The binder covers a largely helical patch, edged by loops, on the quinol monooxygenase YgiN from Alphaproteobacteria. The surface mixes small and hydrophobic side chains with several acidic ones.

Target sequence: MSKARLLVELDVIPDQADAFVAMFLSEFVSRSRTEDGCEQYELWRDPANPAKMTIIEVWRDQAALDVHLSQSWFGDWAPKMEAMQATPLVVRALASVED

The starting binder, a 126-residue nanobody: EVQLVESGGGLVQPGGSLRLSCAASGFTLKYYAMSWVRQAPGKGLEWIGRIGLYDITAYNPSLKSLVTISRDNSKNTLYLQMNSLRAEDTATYYCARVKSAGKYTPEAELKALDYWGQGTTVTVSS

Modelled complex:
């Protein structure tokens, strides 16, 4: 089975970038890492522009990612995340050349 | 208050098509995964399918070619399109909100649901 690998890019409202990081680590990263099939879940930020961020995700397979995207806690926190975004999420689904 | 109200059921001839609606209130539909489930008379619950974030769908393999799940987030409404209906599709149809999707078995999908509608009845009969 092939892994599901995502780069999820977003710009956060600059004045809210540190608050976004704290919220995202507390509510998204901590929960996502406990899910069956989560192999990597991180938030990275551009050191030259700390409001530009990328979520790095690796899931065992597409089924594990679909489960992640179906959790109600995700829906509970998504509006707060969206309110801190300057731009919509840009989701890139990728395959490793070594898969 | 979270509420789900199904509509669009009724009597339909074999081979016909029907679209069911599920009006959601008390929450914003686009942020949550939703499932359709049915129960034929005298039978257990059968998971039909799910629609999640980015409108990604998953279906019970036995029903995959017969059904389509969609939603209109501007109307906060979920839909189930059913085609080529057969007598065995006679059932009460429910929409439900996903709390925690499980592994990809129909049993796990049924256990993942926290809010249910009252159901709408579809009868397929000549």
């Amino acid at each position: 089975m092939s892994k599901a690998r995502l780069l999820v890019e977003l710009d956060v409202i600059p004045d809210q970038a540190d608050a976004f990081v704290a919220m995202f680590l507390s509510e998204f990263v901590s929960r996502s890492r406990t899910e069956d099939g989560c192999e990597q879940y991180e938030l990275w930020r551009d050191p030259a522009n700390p409001a530009k961020m990328t979520i790095i995700e690796v899931w065992r397979d597409q089924a594990a990612l679909d489960v992640h995207l179906s959790q109600s806690w995700f829906g509970d926190w998504a509006p707060k995340m969206e309110a801190m975004q300057a731009t919509p999420l840009v989701v890139r689904a990728l395959a490793s050349v070594e898969d | 208050e979270v509420q789900l109200v199904e509509s669009g059921g009724g009597l339909v001839q074999p081979g016909g098509s029907l679209r069911l609606s599920c009006a959601a209130s008390g929450f914003t539909l686009k942020y949550y995964a939703m499932s359709w489930v049915r129960q034929a008379p005298g039978k257990g619950l059968e998971w039909i399918g799910r629609i999640g974030l980015y409108d990604i769908t998953a279906y019970n393999p036995s029903l995959k070619s017969l059904v389509t799940i969609s939603r209109d987030n501007s109307k906060n409404t979920l839909y189930l399109q059913m085609n080529s209906l057969r007598a065995e599709d006679t059932a009460t149809y429910y929409c439900a909100r996903v709390k925690s999707a499980g592994k990809y078995t129909p049993e796990a999908e049924l256990k993942a649901l926290d809010y249910w509608g009252q159901g709408t009845t579809v009868t397929v009969s000549s």

All structures and binding outcomes here are predictions, with no measurements behind them. Residues are numbered sequentially along each chain, without an antibody scheme. Each mutant is made from, and compared with, the best design so far, called the parent.

## K103Y

In silico, K103Y should leave affinity about where it is. This CDR3 position only grazes target D36, whether it holds lysine or tyrosine, so there seems little to gain or lose in this pose. The starting design remains the parent.

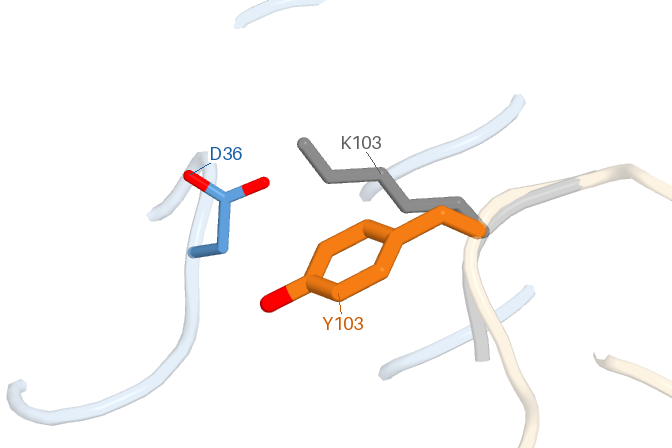
K103Y beside target D36, with the old side chain gray, the new one orange and target residues blue. The close-ups each come from a single predicted structure, whose polar contacts are dashed; the discussion ignores those that don't recur across predictions.

## Y32P+G102D

The Y32P+G102D mutant should bind less avidly than the parent and is set aside. Binder Y32, in CDR1, rests against target S72 and G75 and hydrogen-bonds to D76, while binder G102 brushes target V67. The mutant cannot be placed reliably. Proline removes the ring and hydroxyl, though the new aspartate may also contribute.

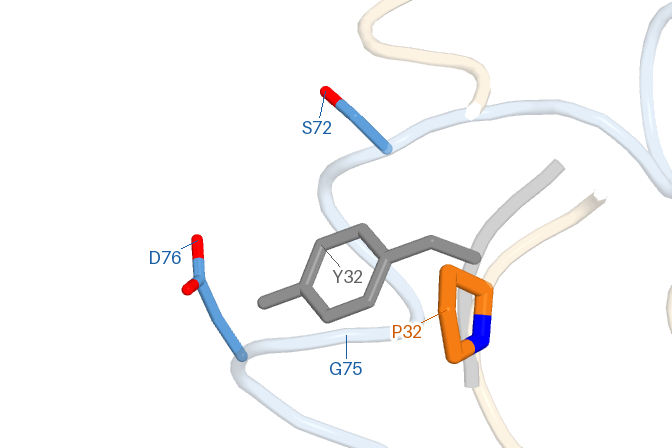
Y32P with target S72, G75 and D76.

## K30H+K99R

Benchmarked against the parent, K30H+K99R ranks lower for predicted binding and is dropped. Binder K30 forms a salt bridge with target E82, which a mostly neutral histidine would struggle to replace. Binder K99 holds target S72 through its backbone, as arginine could in principle. With no dependable model of the mutant, the cause stays open.

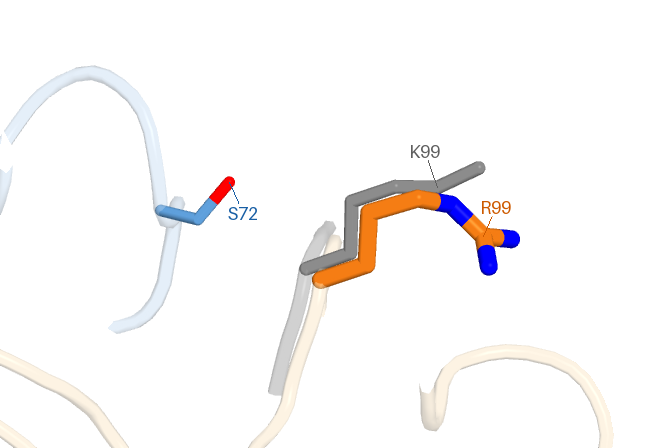
K99R next to target S72.

## S100D

Once S100D is introduced, the modelled interaction persists at about the same strength. The CDR3 serine hydrogen-bonds to target Q71, whereas aspartate only skims it, suggesting that this bond is worth little. The parent stays.

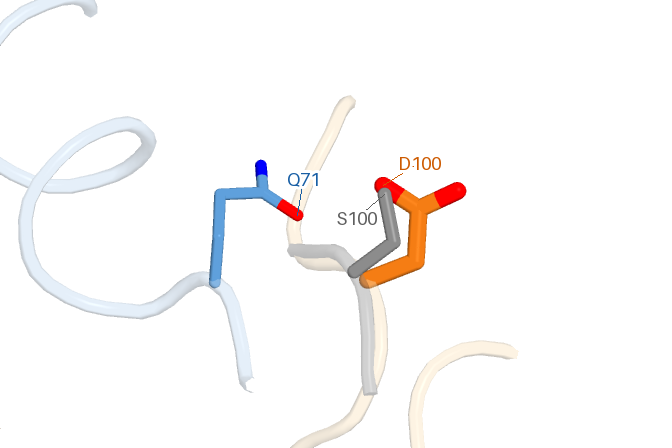
S100D next to target Q71.

## Y31K

In silico, Y31K should lower affinity sharply, and it is rejected. The CDR1 tyrosine lies across target G75, A78, P79 and E82 and hydrogen-bonds to E82. Lysine could pair with that glutamate, yet no convincing pose emerges. Charge apparently cannot substitute for a broad ring on this helical surface.

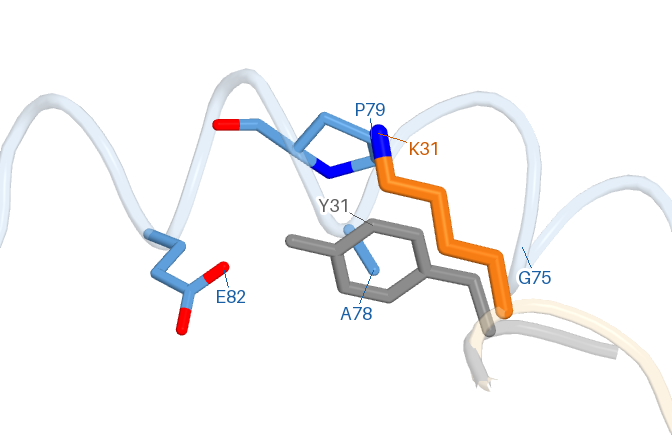
Y31K laid onto the parent's pose, with target G75, A78, P79 and E82.

## Y104G+A108E

The Y104G+A108E mutant should bind much as the parent does. Neither CDR3 position touches the target consistently, before or after, which probably explains why such drastic side-chain changes are tolerated. The parent is unchanged.

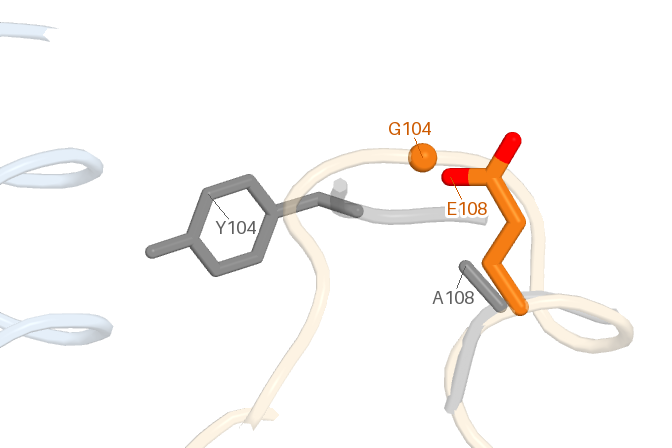
Y104G+A108E, with the parent laid onto the new pose and no target residue near enough to draw.

## Y31I

Against the parent, Y31I ranks far lower for predicted binding and is discarded. The mutant has no reliable placement. Isoleucine is hydrophobic, but its short, branched side chain probably cannot span target G75, A78 and P79 as tyrosine does, and it offers E82 no hydroxyl.

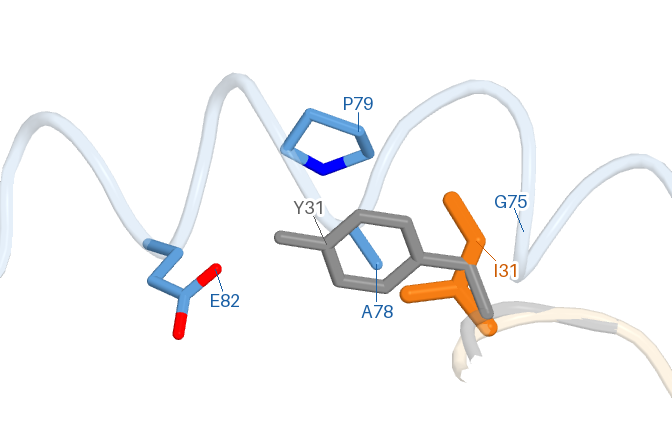
Y31I laid onto the parent's pose, with target G75, A78, P79 and E82.

## Y32G+L53R

With Y32G+L53R, the computed interaction weakens, so the parent stands. Glycine removes the side chain that bonds to target D76. In CDR2, arginine puts a charge where leucine meets the hydrophobic target residues L69 and F74. Either could account for the loss, and the mutant's pose is uncertain.

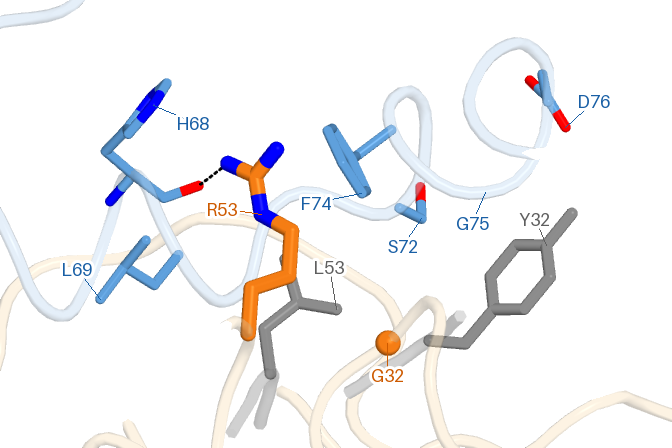
Y32G+L53R among target residues including L69, S72, F74, G75 and D76.

## Y31I+V98N

In silico, Y31I+V98N should cut affinity severely, and neither swap is kept. Binder V98 sits against target S70 in the parent, while the mutant yields no trustworthy complex. Y31I already causes a large predicted loss alone, so little can be inferred about the asparagine.

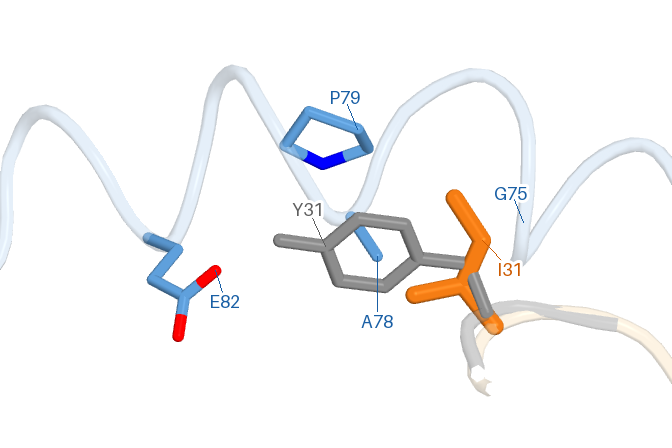
The Y31I swap overlaid on the parent's pose near target G75, A78, P79 and E82.

## Y54R

The Y54R mutant should bind more avidly than the parent, and it takes over that role. The CDR2 tyrosine leans on target L69, whereas arginine makes only glancing contact with L6, L69 and V91. Elsewhere, binder S100 loses its hydrogen bond to target Q71. These contacts do not explain the gain.

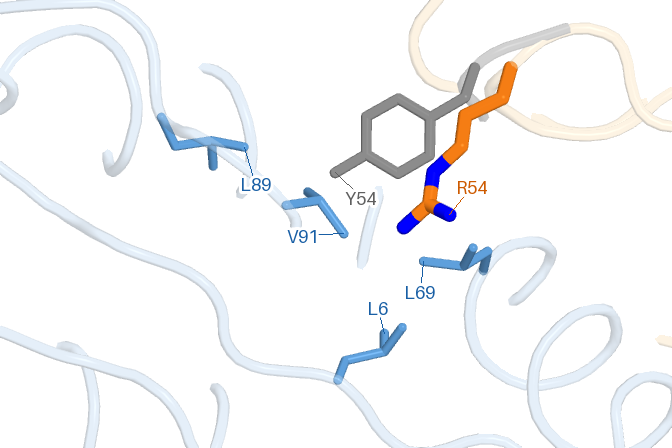
Y54R with target L6, L69, L89 and V91.

## Y32G+S100G

Benchmarked against the new parent, Y32G+S100G ranks far lower for predicted binding and is dropped. Binder Y32 covers target S72, G75 and D76 and hydrogen-bonds to D76, while binder S100 now hardly reaches target Q71. The mutant cannot be placed with confidence. Losing the ring is the likelier cause, although added glycines may also loosen the loops.

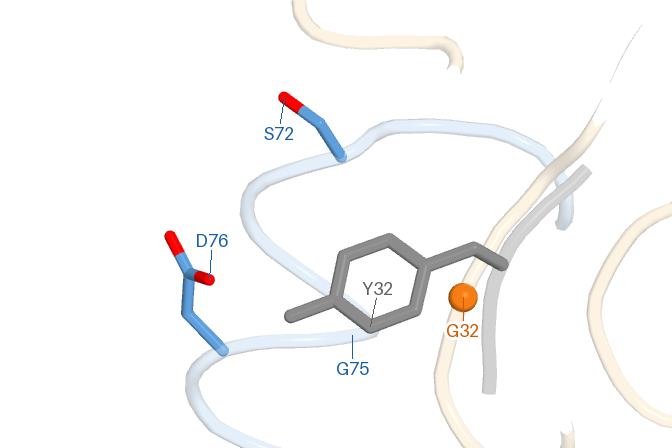
Y32G with target S72, G75 and D76.

## K103E+Y104G

Once K103E+Y104G is introduced, the modelled interaction strengthens, and both swaps are carried forward. In this parent, binder K103 forms a salt bridge with target D36, and binder Y104 lies against target A63 and V67. Glutamate pairs with target R60 instead, despite sitting near the negative D36, and glycine gives up the ring's contacts. The new bridge or a more flexible CDR3 may help, but the contacts do not settle which.

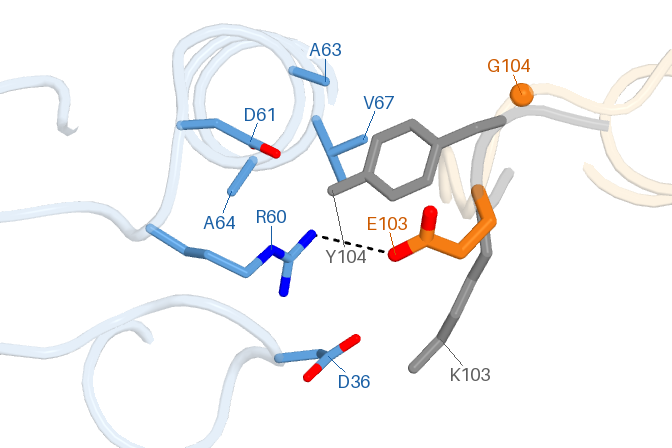
K103E+Y104G with target D36, R60, D61, A63, A64 and V67.

## E103Y+A112G

In silico, E103Y+A112G should raise affinity greatly, and this mutant becomes the parent. Tyrosine gives up the bridge to target R60 but removes the like-charge pairing with D36. It hydrogen-bonds to both the side chain and backbone of D36 and settles against target A63, A64 and V67. Binder position 112 makes no lasting contact either way, so tyrosine is the likely contributor, though it is not isolated.

Tyrosine here made little difference in the starting design. Its value may depend on the other swaps, perhaps the removal of the neighbouring Y104 ring.

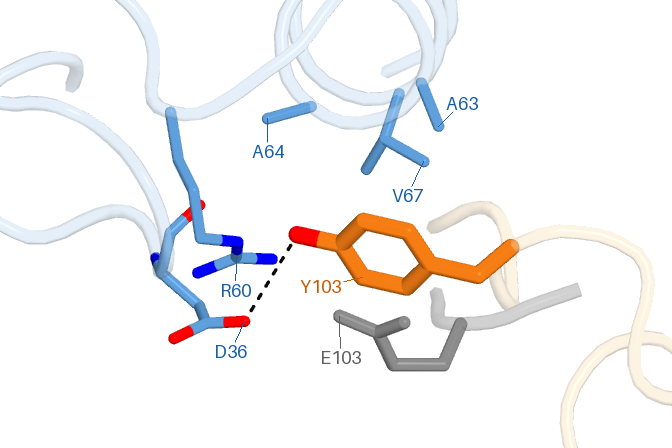
E103Y with target D36, R60, A63, A64 and V67.

## L53F+Y103V

The L53F+Y103V mutant should bind less avidly than the parent and is not kept. Phenylalanine preserves leucine's contacts with target L69 and F74. Valine loses the hydrogen bonds to target D36 and only brushes A63 and V67, making it the more probable culprit.

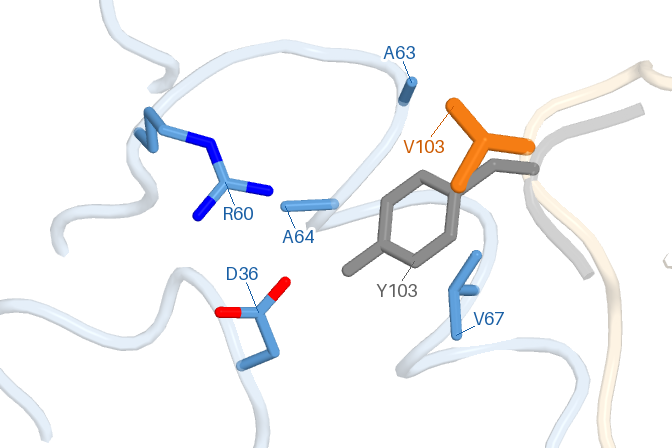
Y103V with target D36, R60, A63, A64 and V67.

## V98L+A101W

Compared with the parent, V98L+A101W ranks far lower for predicted binding and is rejected. Binder A101 fits against target V67, and binder V98 lightly touches target S70 and S72. Both swaps add bulk, especially tryptophan, so crowding is plausible, but there is no reliable pose to confirm it.

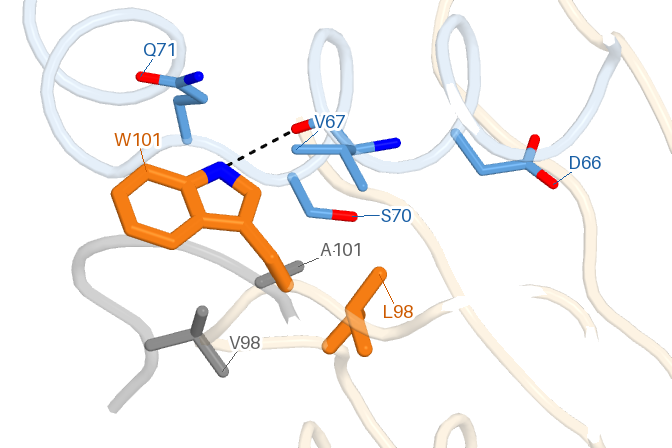
V98L+A101W with target D66, V67, S70 and Q71.

## Y31I+A33N

With Y31I+A33N, the computed interaction weakens drastically, and the parent stands. Binder A33 nestles against target S70, where asparagine might be too large, but the mutant's placement is unresolved. The earlier result for Y31I alone suggests that it could explain the whole loss.

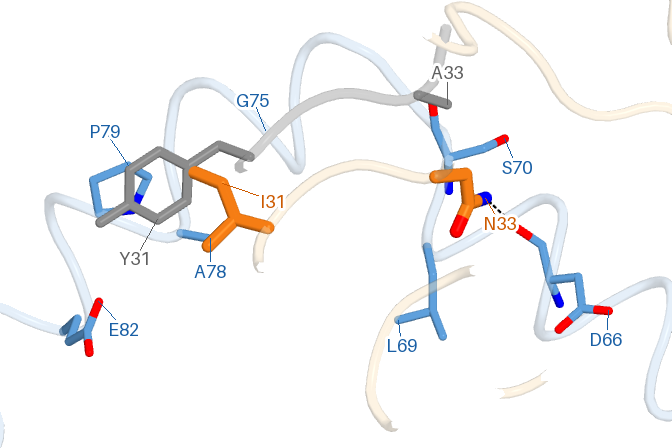
Y31I+A33N among target residues including S70, G75, A78, P79 and E82.

## Y31M+Y103F

In silico, Y31M+Y103F should lower affinity steeply, and it is set aside. Methionine retains contact only with target P79 and loses the bond to E82. Phenylalanine still lies against target A63, A64 and V67 and touches D36, but cannot hydrogen-bond to it. Reduced coverage and the missing hydroxyls may both count.

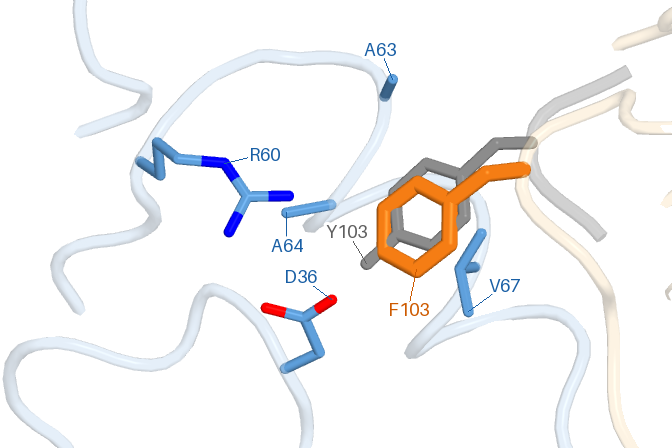
Y103F with target D36, R60, A63, A64 and V67.

## Y32H+Y103H

The Y32H+Y103H mutant should bind far less avidly than the parent and is discarded. Binder H32 still meets target S72 and G75 but loses D76, while binder H103 keeps only target V67. Histidine seems too short to reach the aspartates that the tyrosines engage.

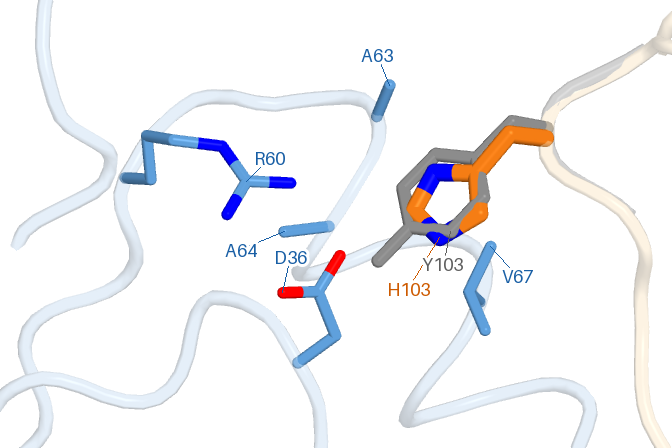
Y103H with target D36, R60, A63, A64 and V67.

## K99N+Y103K

Benchmarked against the parent, K99N+Y103K ranks lower for predicted binding and is dropped. Asparagine keeps the backbone bond to target S72 and adds another hydrogen bond to it. Lysine forms a salt bridge with target D36 and touches V67, but loses A63 and A64 and sits near the positive R60. That trade probably explains the decline.

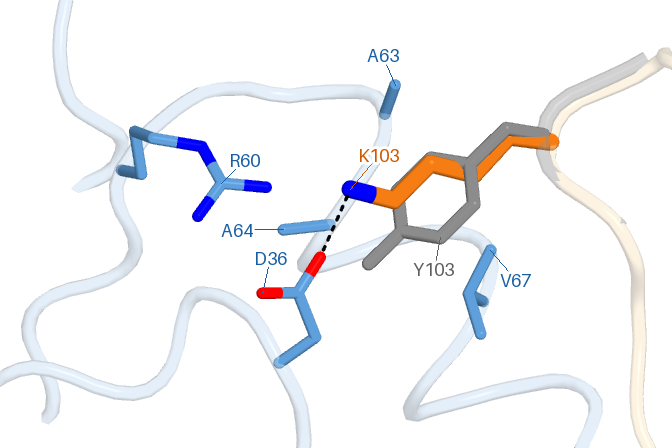
Y103K with target D36, R60, A63, A64 and V67.

## What the target favors

The best design carries Y54R+K103Y+Y104G+A112G relative to the start. It is predicted to bind far better, with a confidently modelled interface.

Final sequence: EVQLVESGGGLVQPGGSLRLSCAASGFTLKYYAMSWVRQAPGKGLEWIGRIGLRDITAYNPSLKSLVTISRDNSKNTLYLQMNSLRAEDTATYYCARVKSAGYGTPEAELKGLDYWGQGTTVTVSS

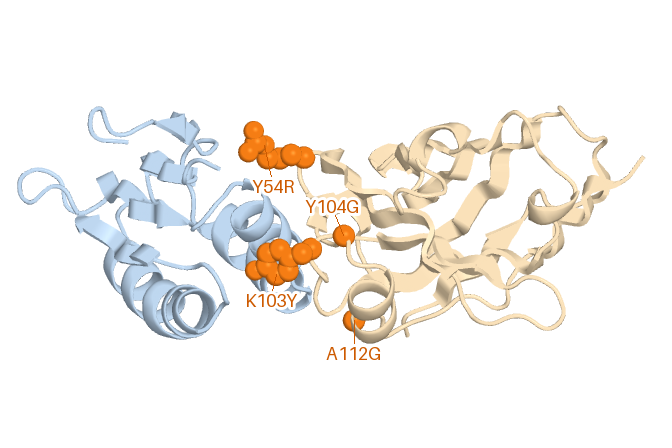
The final complex, with the target pale blue, the binder pale orange and side chains that differ from the start as orange spheres.

The predictions favor tyrosines at binder positions 31, 32 and 103, each laying a ring against helical surface and hydrogen-bonding to a target acid: E82, D76 and D36, respectively. The case for Y31 is the most direct. Support for Y32 and Y103 comes from paired swaps, and Y103 looks beneficial alongside R54, G104 and G112.

Around these, the models favor a hydrophobic residue at binder position 53 for target L69 and F74, and retain small side chains at binder positions 33 and 101 and the backbone bond from position 99 to target S72. Arginine at binder position 54 helps for reasons that remain unclear. The predictions argue against shortening the key tyrosines, stripping their hydroxyls or replacing them with a charge, and against adding bulk at binder positions 98 and 101 together.